# Side-chain substitutions in a minibinder against a CopG domain protein

A tryptophan of the target, surrounded by three side chains from the binder's middle helix, is the most distinctive residue of this binding site. The target is a bacterial ribbon-helix-helix protein, a CopG domain-containing protein, and the binder is a 92-residue minibinder with three helices. All structures here are computed, and each change in binding reflects how a prediction model scores the interface, with nothing measured experimentally.

Target sequence: MPAQTHITPTSIKLPGELRDRLQNLAKARKRTPHALMLQALETYVTREEQWEALRQEALAAHEAFMLTGLHVSAKEADDWLAELEAGNDVEPPQCHI

Starting binder sequence: SVEEEKEEFEESLRRERAALRRQLRRQGPDGVLTPGLVAAIYRAYRKLKRLIKSFGKDKTLAEVEEEAARIKRLLRRAVQFFIDIYKLYAAQ

In silico complex, binder last:
């Protein structure tokens, strides 16, 4: 199980009001404040990573288009999406130059 | 009932496809879609179709709704990223 136990200690100073709110929430949910903070950070980082990955995928797709010219016209895409809207499971149109 | 919930889910998918179609139409008649965007749309659609089939077998309604919302949010953001990048370079 490599990497499972690697934990780097990190500290964060919380304003007292936020710390109190966190403590009250943790008690209400029968969890520790540490567990809630870890969950919140993991959720935020995961979401931001997903959005950054999407941005990079879009940039890569644009570069590929500039190199190859492969595309689907707006008309072809509109026709395909109309089939999906009607409930038909139609494969996307084939890309062309 | 379960049947009513599946029908509501299917209707929400149709609304999402209609919204996506409107989003793509804003590119105009000469707009194009790259293979990456087409693939991203198709992947999201297939995930949503598999998700509705899992209802009542592997997943509860709450789990299906949560995952569907996540997929739809990512799809809307992906389509917007692809459109924005294309428009940026087409304006040069």
């Amino acid at each position: 199980m490599p990497a499972q136990t690697h934990i780097t200690p990190t500290s964060i100073k919380l304003p007292g009001e936020l710390r109190d709110r966190l403590q009250n929430l943790a008690k209400a949910r029968k969890r520790t404040p540490h567990a809630l903070m870890l969950q919140a950070l993991e959720t935020y980082v995961t979401r931001e990573e997903q959005w950054e990955a999407l941005r990079q995928e879009a940039l890569a797709a644009h570069e590929a288009f500039m190199l190859t010219g492969l595309h689907v016209s707006a008309k072809e895409a509109d026709d395909w999406l109309a089939e999906l809207e009607a409930g038909n499971d139609v494969e996307p149109p084939q890309c062309h130059i | 009932s379960v049947e009513e919930e599946k029908e509501e889910f299917e209707e929400s998918l149709r609304r999402e496809r209609a919204a996506l179609r409107r989003q793509l139409r804003r590119q105009g008649p000469d707009g194009v879609l790259t293979p990456g965007l087409v693939a991203a749309i198709y992947r999201a659609y297939r995930k949503l179709k598999r998700l509705i089939k899992s209802f009542g077998k592997d997943k509860t309604l709450a789990e299906v709704e949560e995952e569907a919302a996540r997929i739809k949010r990512l799809l809307r953001r992906a389509v917007q990223f692809f459109i924005d990048i294309y428009k940026l370079y087409a304006a040069q």

The tryptophan, W80, belongs to a target helix that also presents D78, L81, L84 and E85 to binder helix 1. Binder helix 2 covers W80 with V38, I41 and Y42, while the binder loop between these helices pairs with the target backbone at V72 and A74. Binder helix 3 lies along another target helix, whose contact face includes W51, L54, A58 and H62. Each variant is built on and compared with the current lead, which is initially the starting design.

## The helix 1 end, its loop and the helix 3 face

L24I, in binder helix 1, is predicted to be neutral. The leucine rests against target L81, whereas the isoleucine meets target A74 and A77. One small hydrophobic contact appears to substitute for another, and the lead keeps L24.

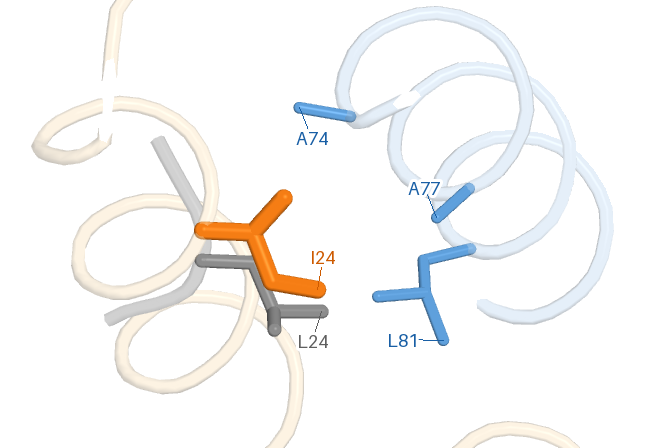
Binder substitution L24I near target A74, A77 and L81, with the old side chain in gray, the new one in orange and target residues in blue. In every panel, a dashed line is a polar contact in that particular model; the discussion ignores those that don't recur across predictions.

I85S, in binder helix 3, is expected to hurt binding. The isoleucine spans a largely nonpolar patch formed by target A58, L59 and H62. The variant cannot be placed on the target with confidence, so the serine's contacts are unknown, but a short polar side chain probably covers this patch poorly. I85 is retained.

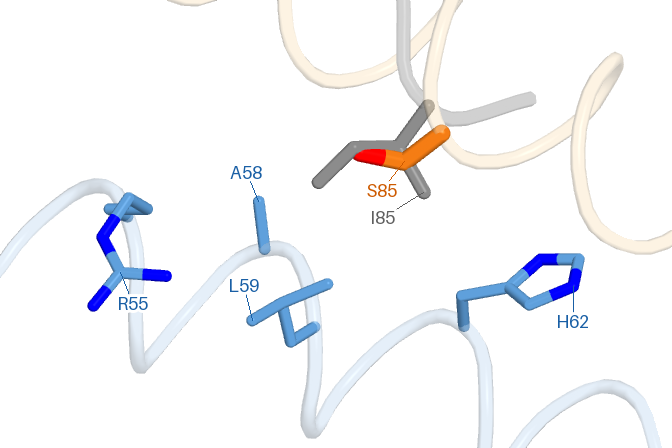
Binder substitution I85S with target R55, A58, L59 and H62.

The paired loop substitutions V32A and L33H are predicted to diminish binding sharply. In the lead, binder V32 lies against target F65 and H71, while binder L33 touches target A77 and forms a main-chain hydrogen bond with target V72. This variant also lacks a reliable bound structure. Losing two aliphatic side chains may unsettle the backbone pairing, although their effects cannot be separated, and neither substitution is kept.

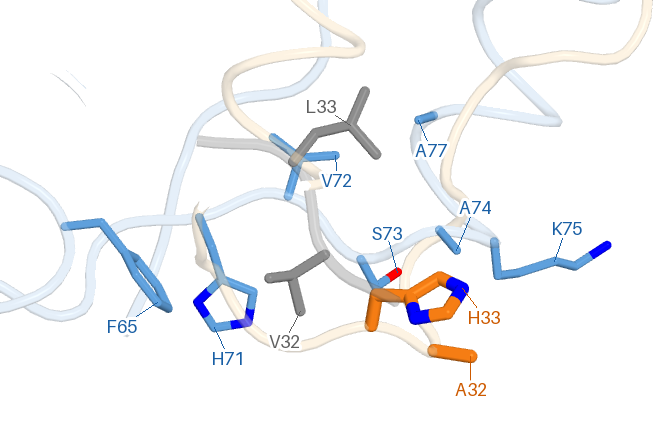
Binder substitutions V32A and L33H, overlaid on the earlier design's pose, with target F65, H71, V72, S73, A74, K75 and A77.

A variant combining L74W and F82H in helix 3 comes out ahead in the prediction. Binder L74 only grazes target Q50, W51 and L54, whereas the larger tryptophan settles against L54. At binder position 82, a phenylalanine covering target A58 and A61 gives way to a histidine that just reaches A58. The salt bridge from binder R43 to target E57 is also lost. These mixed changes do not readily explain the gain, and both substitutions pass into the new lead.

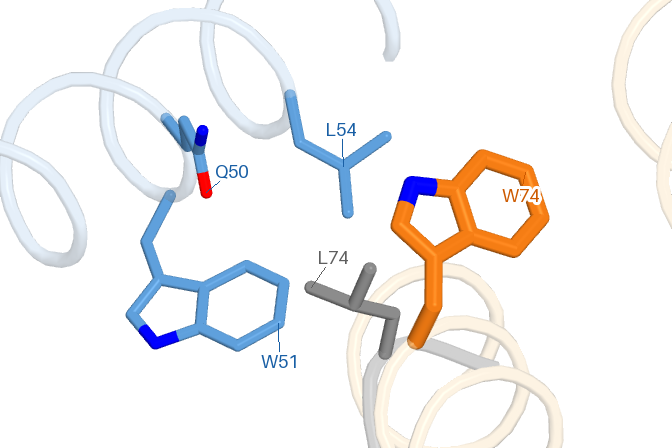
Binder substitution L74W with target Q50, W51 and L54.

Y89H, near the end of helix 3, leaves predicted binding essentially unchanged. Both rings lie against target H62, which suggests that the smaller one is enough for this peripheral contact. The lead keeps Y89.

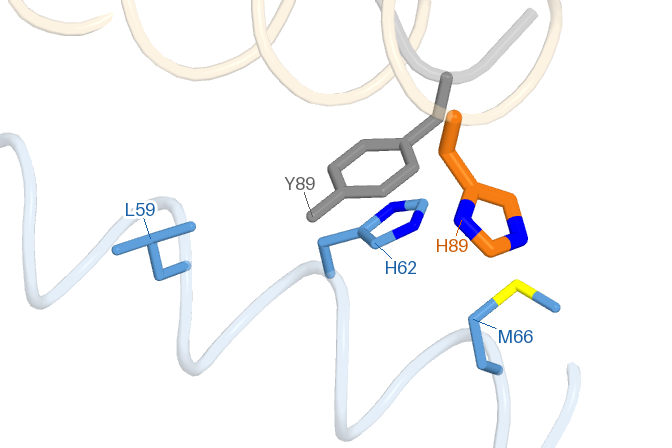
Binder substitution Y89H with target L59, H62 and M66.

W74L together with H82D is inferior by the score. The restored leucine contacts target Q50, where the tryptophan contacts L54, and the aspartate has no consistent partner. Elsewhere, binder L33 gains a contact with target A74. A carboxylate may be poorly suited to the nonpolar surface around target A58, but the simultaneous change at position 74 leaves this uncertain. The current lead stands.

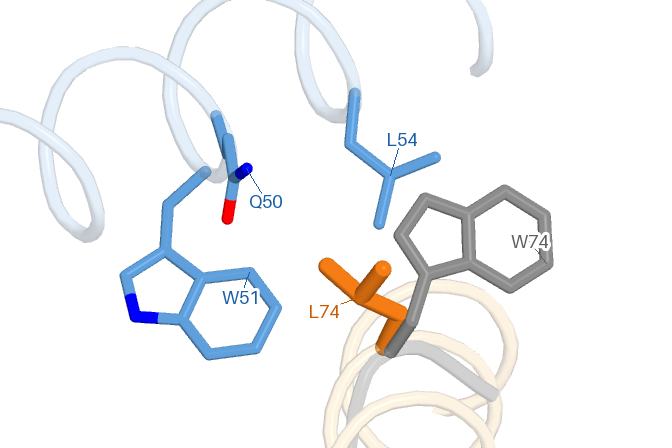
Binder substitution W74L with target Q50, W51 and L54.

## Around the target's W80 helix

R21L in helix 1, combined with G31I in the loop, is predicted to be neutral. Binder R21 forms salt bridges with target D78 and E85 and lies across L81 and A82, while the leucine contacts only D78. Binder G31 makes a main-chain hydrogen bond with target A74, which the isoleucine merely brushes. The contacts do not explain why these losses cost so little. Neither substitution is carried forward.

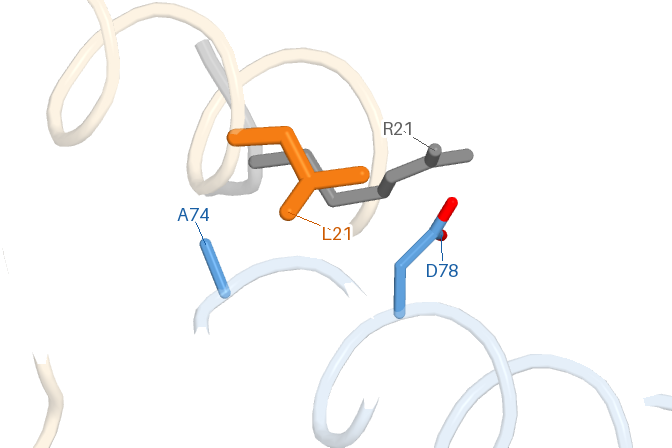
Binder substitution R21L, with the old binder overlaid on the new pose, near target A74 and D78.

Y45W, in helix 2, comes out level with the current lead in the prediction. Tyrosine and tryptophan both rest on target L84, and the larger ring finds no additional partner. Y45 stays.

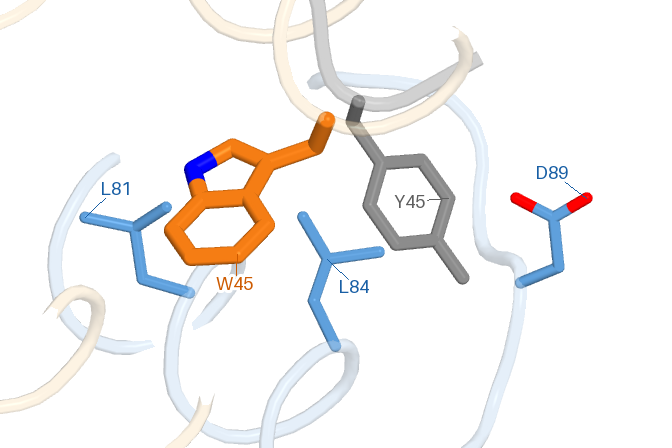
Binder substitution Y45W with target L81, L84 and D89.

R17L, in helix 1, is predicted to boost binding. The leucine contacts target L84 and E85, as the arginine does in the current lead, and binder Y45 gains a contact with target D89. Since the partners of position 17 are unchanged, the benefit may come from chemistry: a compact nonpolar side chain can cover target L84 without immobilizing a long, charged one. This variant becomes the lead.

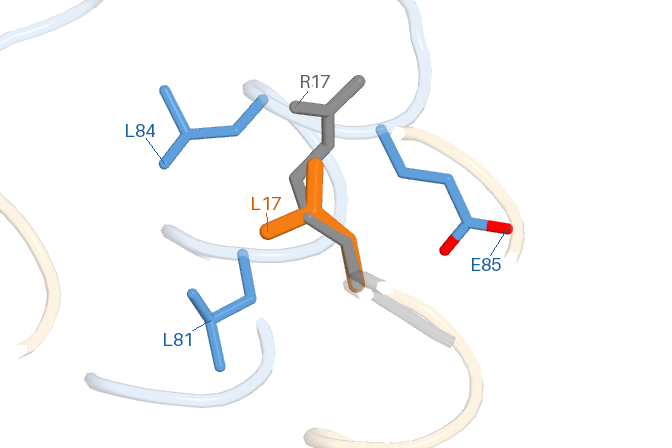
Binder substitution R17L with target L81, L84 and E85.

## The target's W51 helix and binder helices 2 and 3

R73E with W74A, both in helix 3, is superior by the score. Binder R73 hardly reaches target W51, whereas the glutamate lies against it and forms a salt bridge with target R47. The alanine gives up the tryptophan's packing on target L54 and only skims Q50, W51 and L54. The bridge from binder R43 to target E57 returns, while binder V32 and T34 lose contact with target F65 and A61, respectively.

Charge complementarity near target R47 is a plausible source of the gain, although removing the bulky ring may also let the helix settle differently. Both substitutions are carried forward, joining L17 and H82.

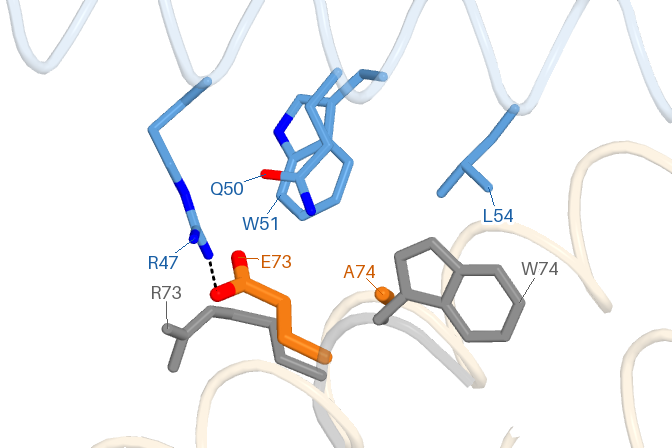
Binder substitutions R73E and W74A with target R47, Q50, W51 and L54.

The helix 3 pair F81L and H82F comes out behind in the prediction. Binder F81 contacts target W51, L54 and R55. The leucine keeps the latter two but trades W51 for A58. Phenylalanine at position 82 extends the histidine's contact with target A58 to A61, and binder V32 regains target F65. The added contacts apparently do not compensate, perhaps because the aromatic contact with W51 matters more. The pair is not adopted.

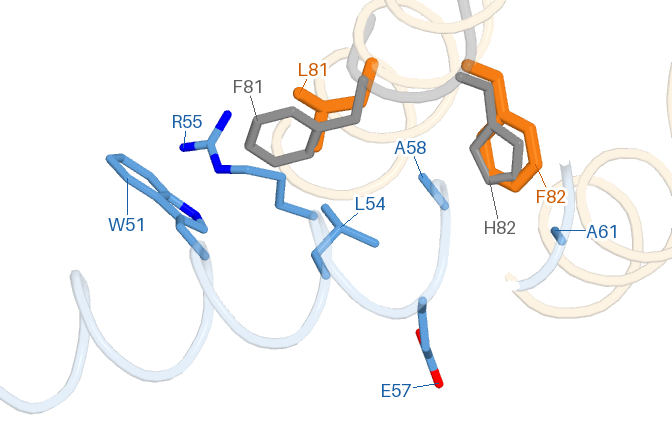
Binder substitutions F81L and H82F with target W51, L54, R55, E57, A58 and A61.

I85Q is predicted to be deleterious. Of the isoleucine's target partners, A58, L59 and H62, the glutamine keeps only H62. Binder L20, E73 and F81 also lose packing against target L81, W51 and L54, respectively, although the loop gains contacts and binder Y42 forms a hydrogen bond with target D89. As with serine, a polar side chain seems a poor match for this patch, and I85 remains.

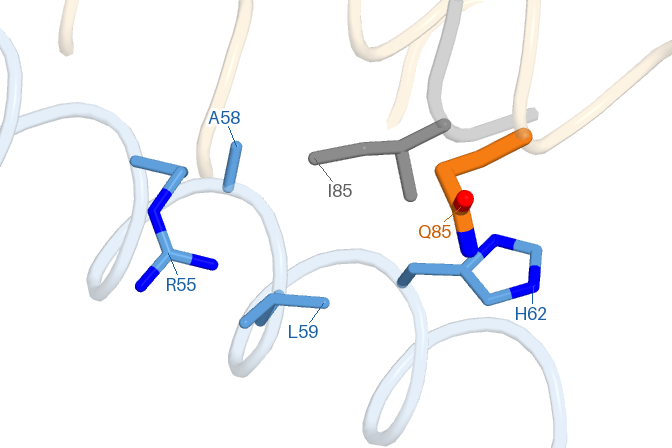
Binder substitution I85Q with target R55, A58, L59 and H62.

Y42H in helix 2, together with I85P in helix 3, is expected neither to help nor to hurt. The histidine preserves the tyrosine's contacts with target W80 and P92. The proline holds none of the isoleucine's contacts steadily, and binder F81 and Y89 lose target W51 and H62, respectively. In exchange, binder L88 gains a backbone hydrogen bond to target R55, and the binder loop picks up contacts with target F65 and A61.

Proline usually distorts a helix, so a rearranged helix end may offset the lost packing. Isoleucine at position 85 is thus not indispensable in every context, but the lead is unchanged.

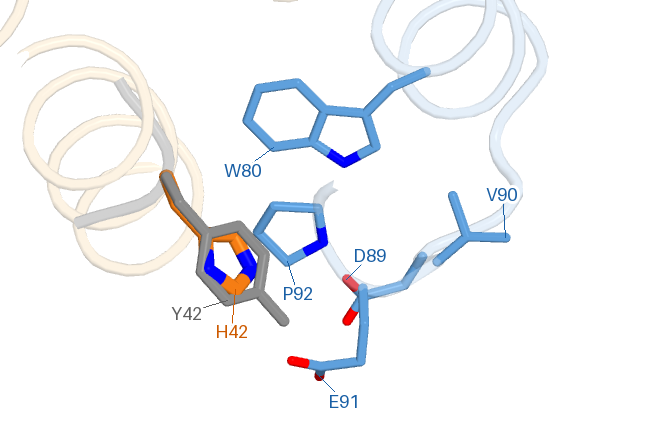
Binder substitution Y42H with target W80, D89, V90, E91 and P92.

F81R is predicted to be strongly deleterious. The arginine keeps the phenylalanine's contact with target L54, loses W51 and R55, and forms a salt bridge with target E57. Binder R43 loses its own bridge to E57, so one ion pair simply replaces another. Binder E73 and H82 also cease to pack against target W51 and A58, respectively. The phenyl ring probably helps seat this whole stretch of helix 3, and it is retained.

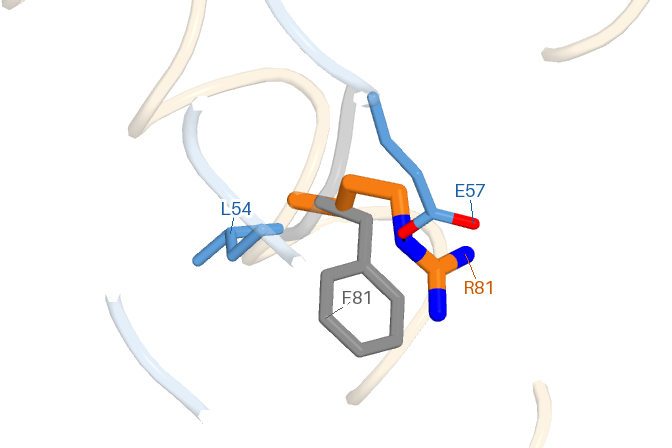
Binder substitution F81R, with the old binder overlaid on the new pose, near target L54 and E57.

G36K in helix 2, combined with F81H, is expected to hurt binding. The lysine rests on target A61, which the glycine scarcely reaches. The histidine keeps target L54 and R55 but, like leucine and arginine at this position, loses W51. The bridge from binder R43 to target E57 and the contact of binder H82 with target A58 disappear, and the loop contacts shift. A smaller, more polar ring may be inadequate here, though the lysine could share responsibility. Neither substitution is kept.

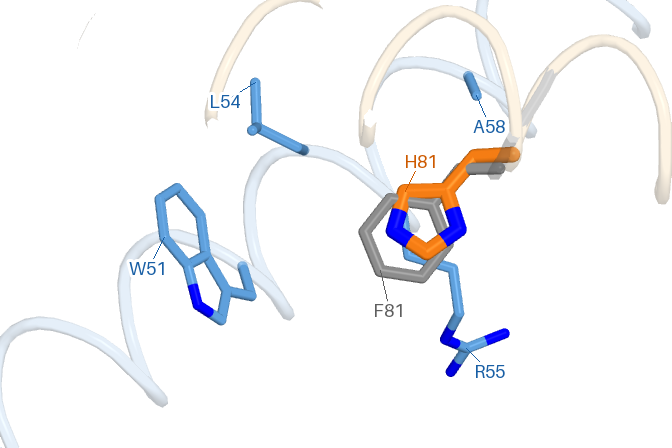
Binder substitution F81H with target W51, L54, R55 and A58.

Y89H, now made in the lead carrying L17, E73 and A74, is again neutral in the prediction. The histidine lies against target H62 as the tyrosine does and adds a hydrogen bond to it. At the edge of an interface, such a bond may offer little over bonding to water. The lead keeps Y89.

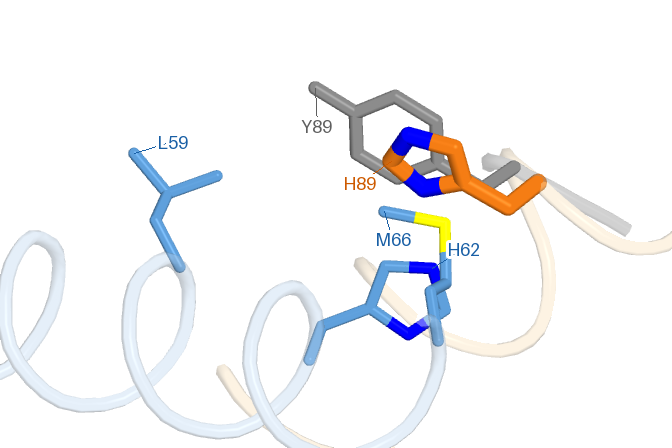
Binder substitution Y89H beside target L59, H62 and M66.

## The interface as a whole

The best design is the R73E and W74A variant, which differs from the starting design by R17L, R73E, L74A and F82H. It comes out far ahead of the start in the prediction, and its interface is modelled with confidence.

Final binder sequence: SVEEEKEEFEESLRRELAALRRQLRRQGPDGVLTPGLVAAIYRAYRKLKRLIKSFGKDKTLAEVEEEAARIKEALRRAVQFHIDIYKLYAAQ

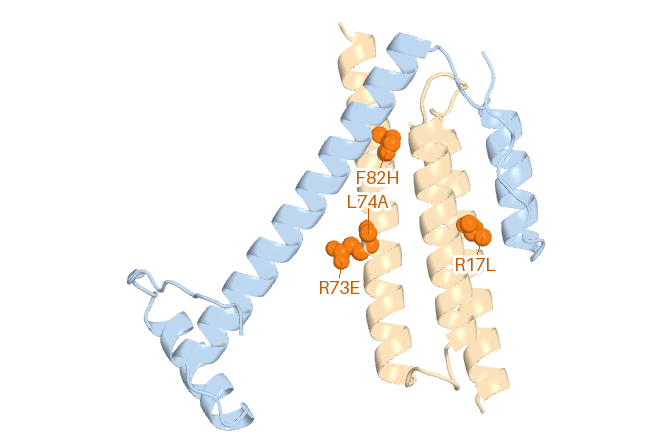
The whole final complex, with the target in pale blue, the binder in pale orange and the side chains that differ from the start as orange spheres.

On binder helix 3, the predictions favor phenylalanine at position 81, against target W51, L54 and R55, and isoleucine at position 85, against target A58, L59 and H62. Every variant that replaces F81 falls behind, and arginine is especially costly. Serine and glutamine are best avoided at position 85, while proline is tolerated in the one combination tested. Glutamate at position 73, facing target R47, is favored together with alanine at position 74. Variants with histidine at position 82 outrank the compared variants with phenylalanine or aspartate, although that position is never changed alone.

Around the target's W80 helix, the predictions favor leucine over arginine at binder position 17, beside target L84. The best design covers W80 with binder V38, I41 and Y42 and keeps the aliphatic V32 and L33 in its loop, whose joint replacement is strongly disfavored. Binder positions 21, 24, 31, 42, 45 and 89 accept the substitutions tested without predicted gain. Overall, the predictions favor continuous nonpolar coverage of both target helices with complementary charge at the margin, and they give no support for adding a salt bridge or hydrogen bond at the expense of that packing.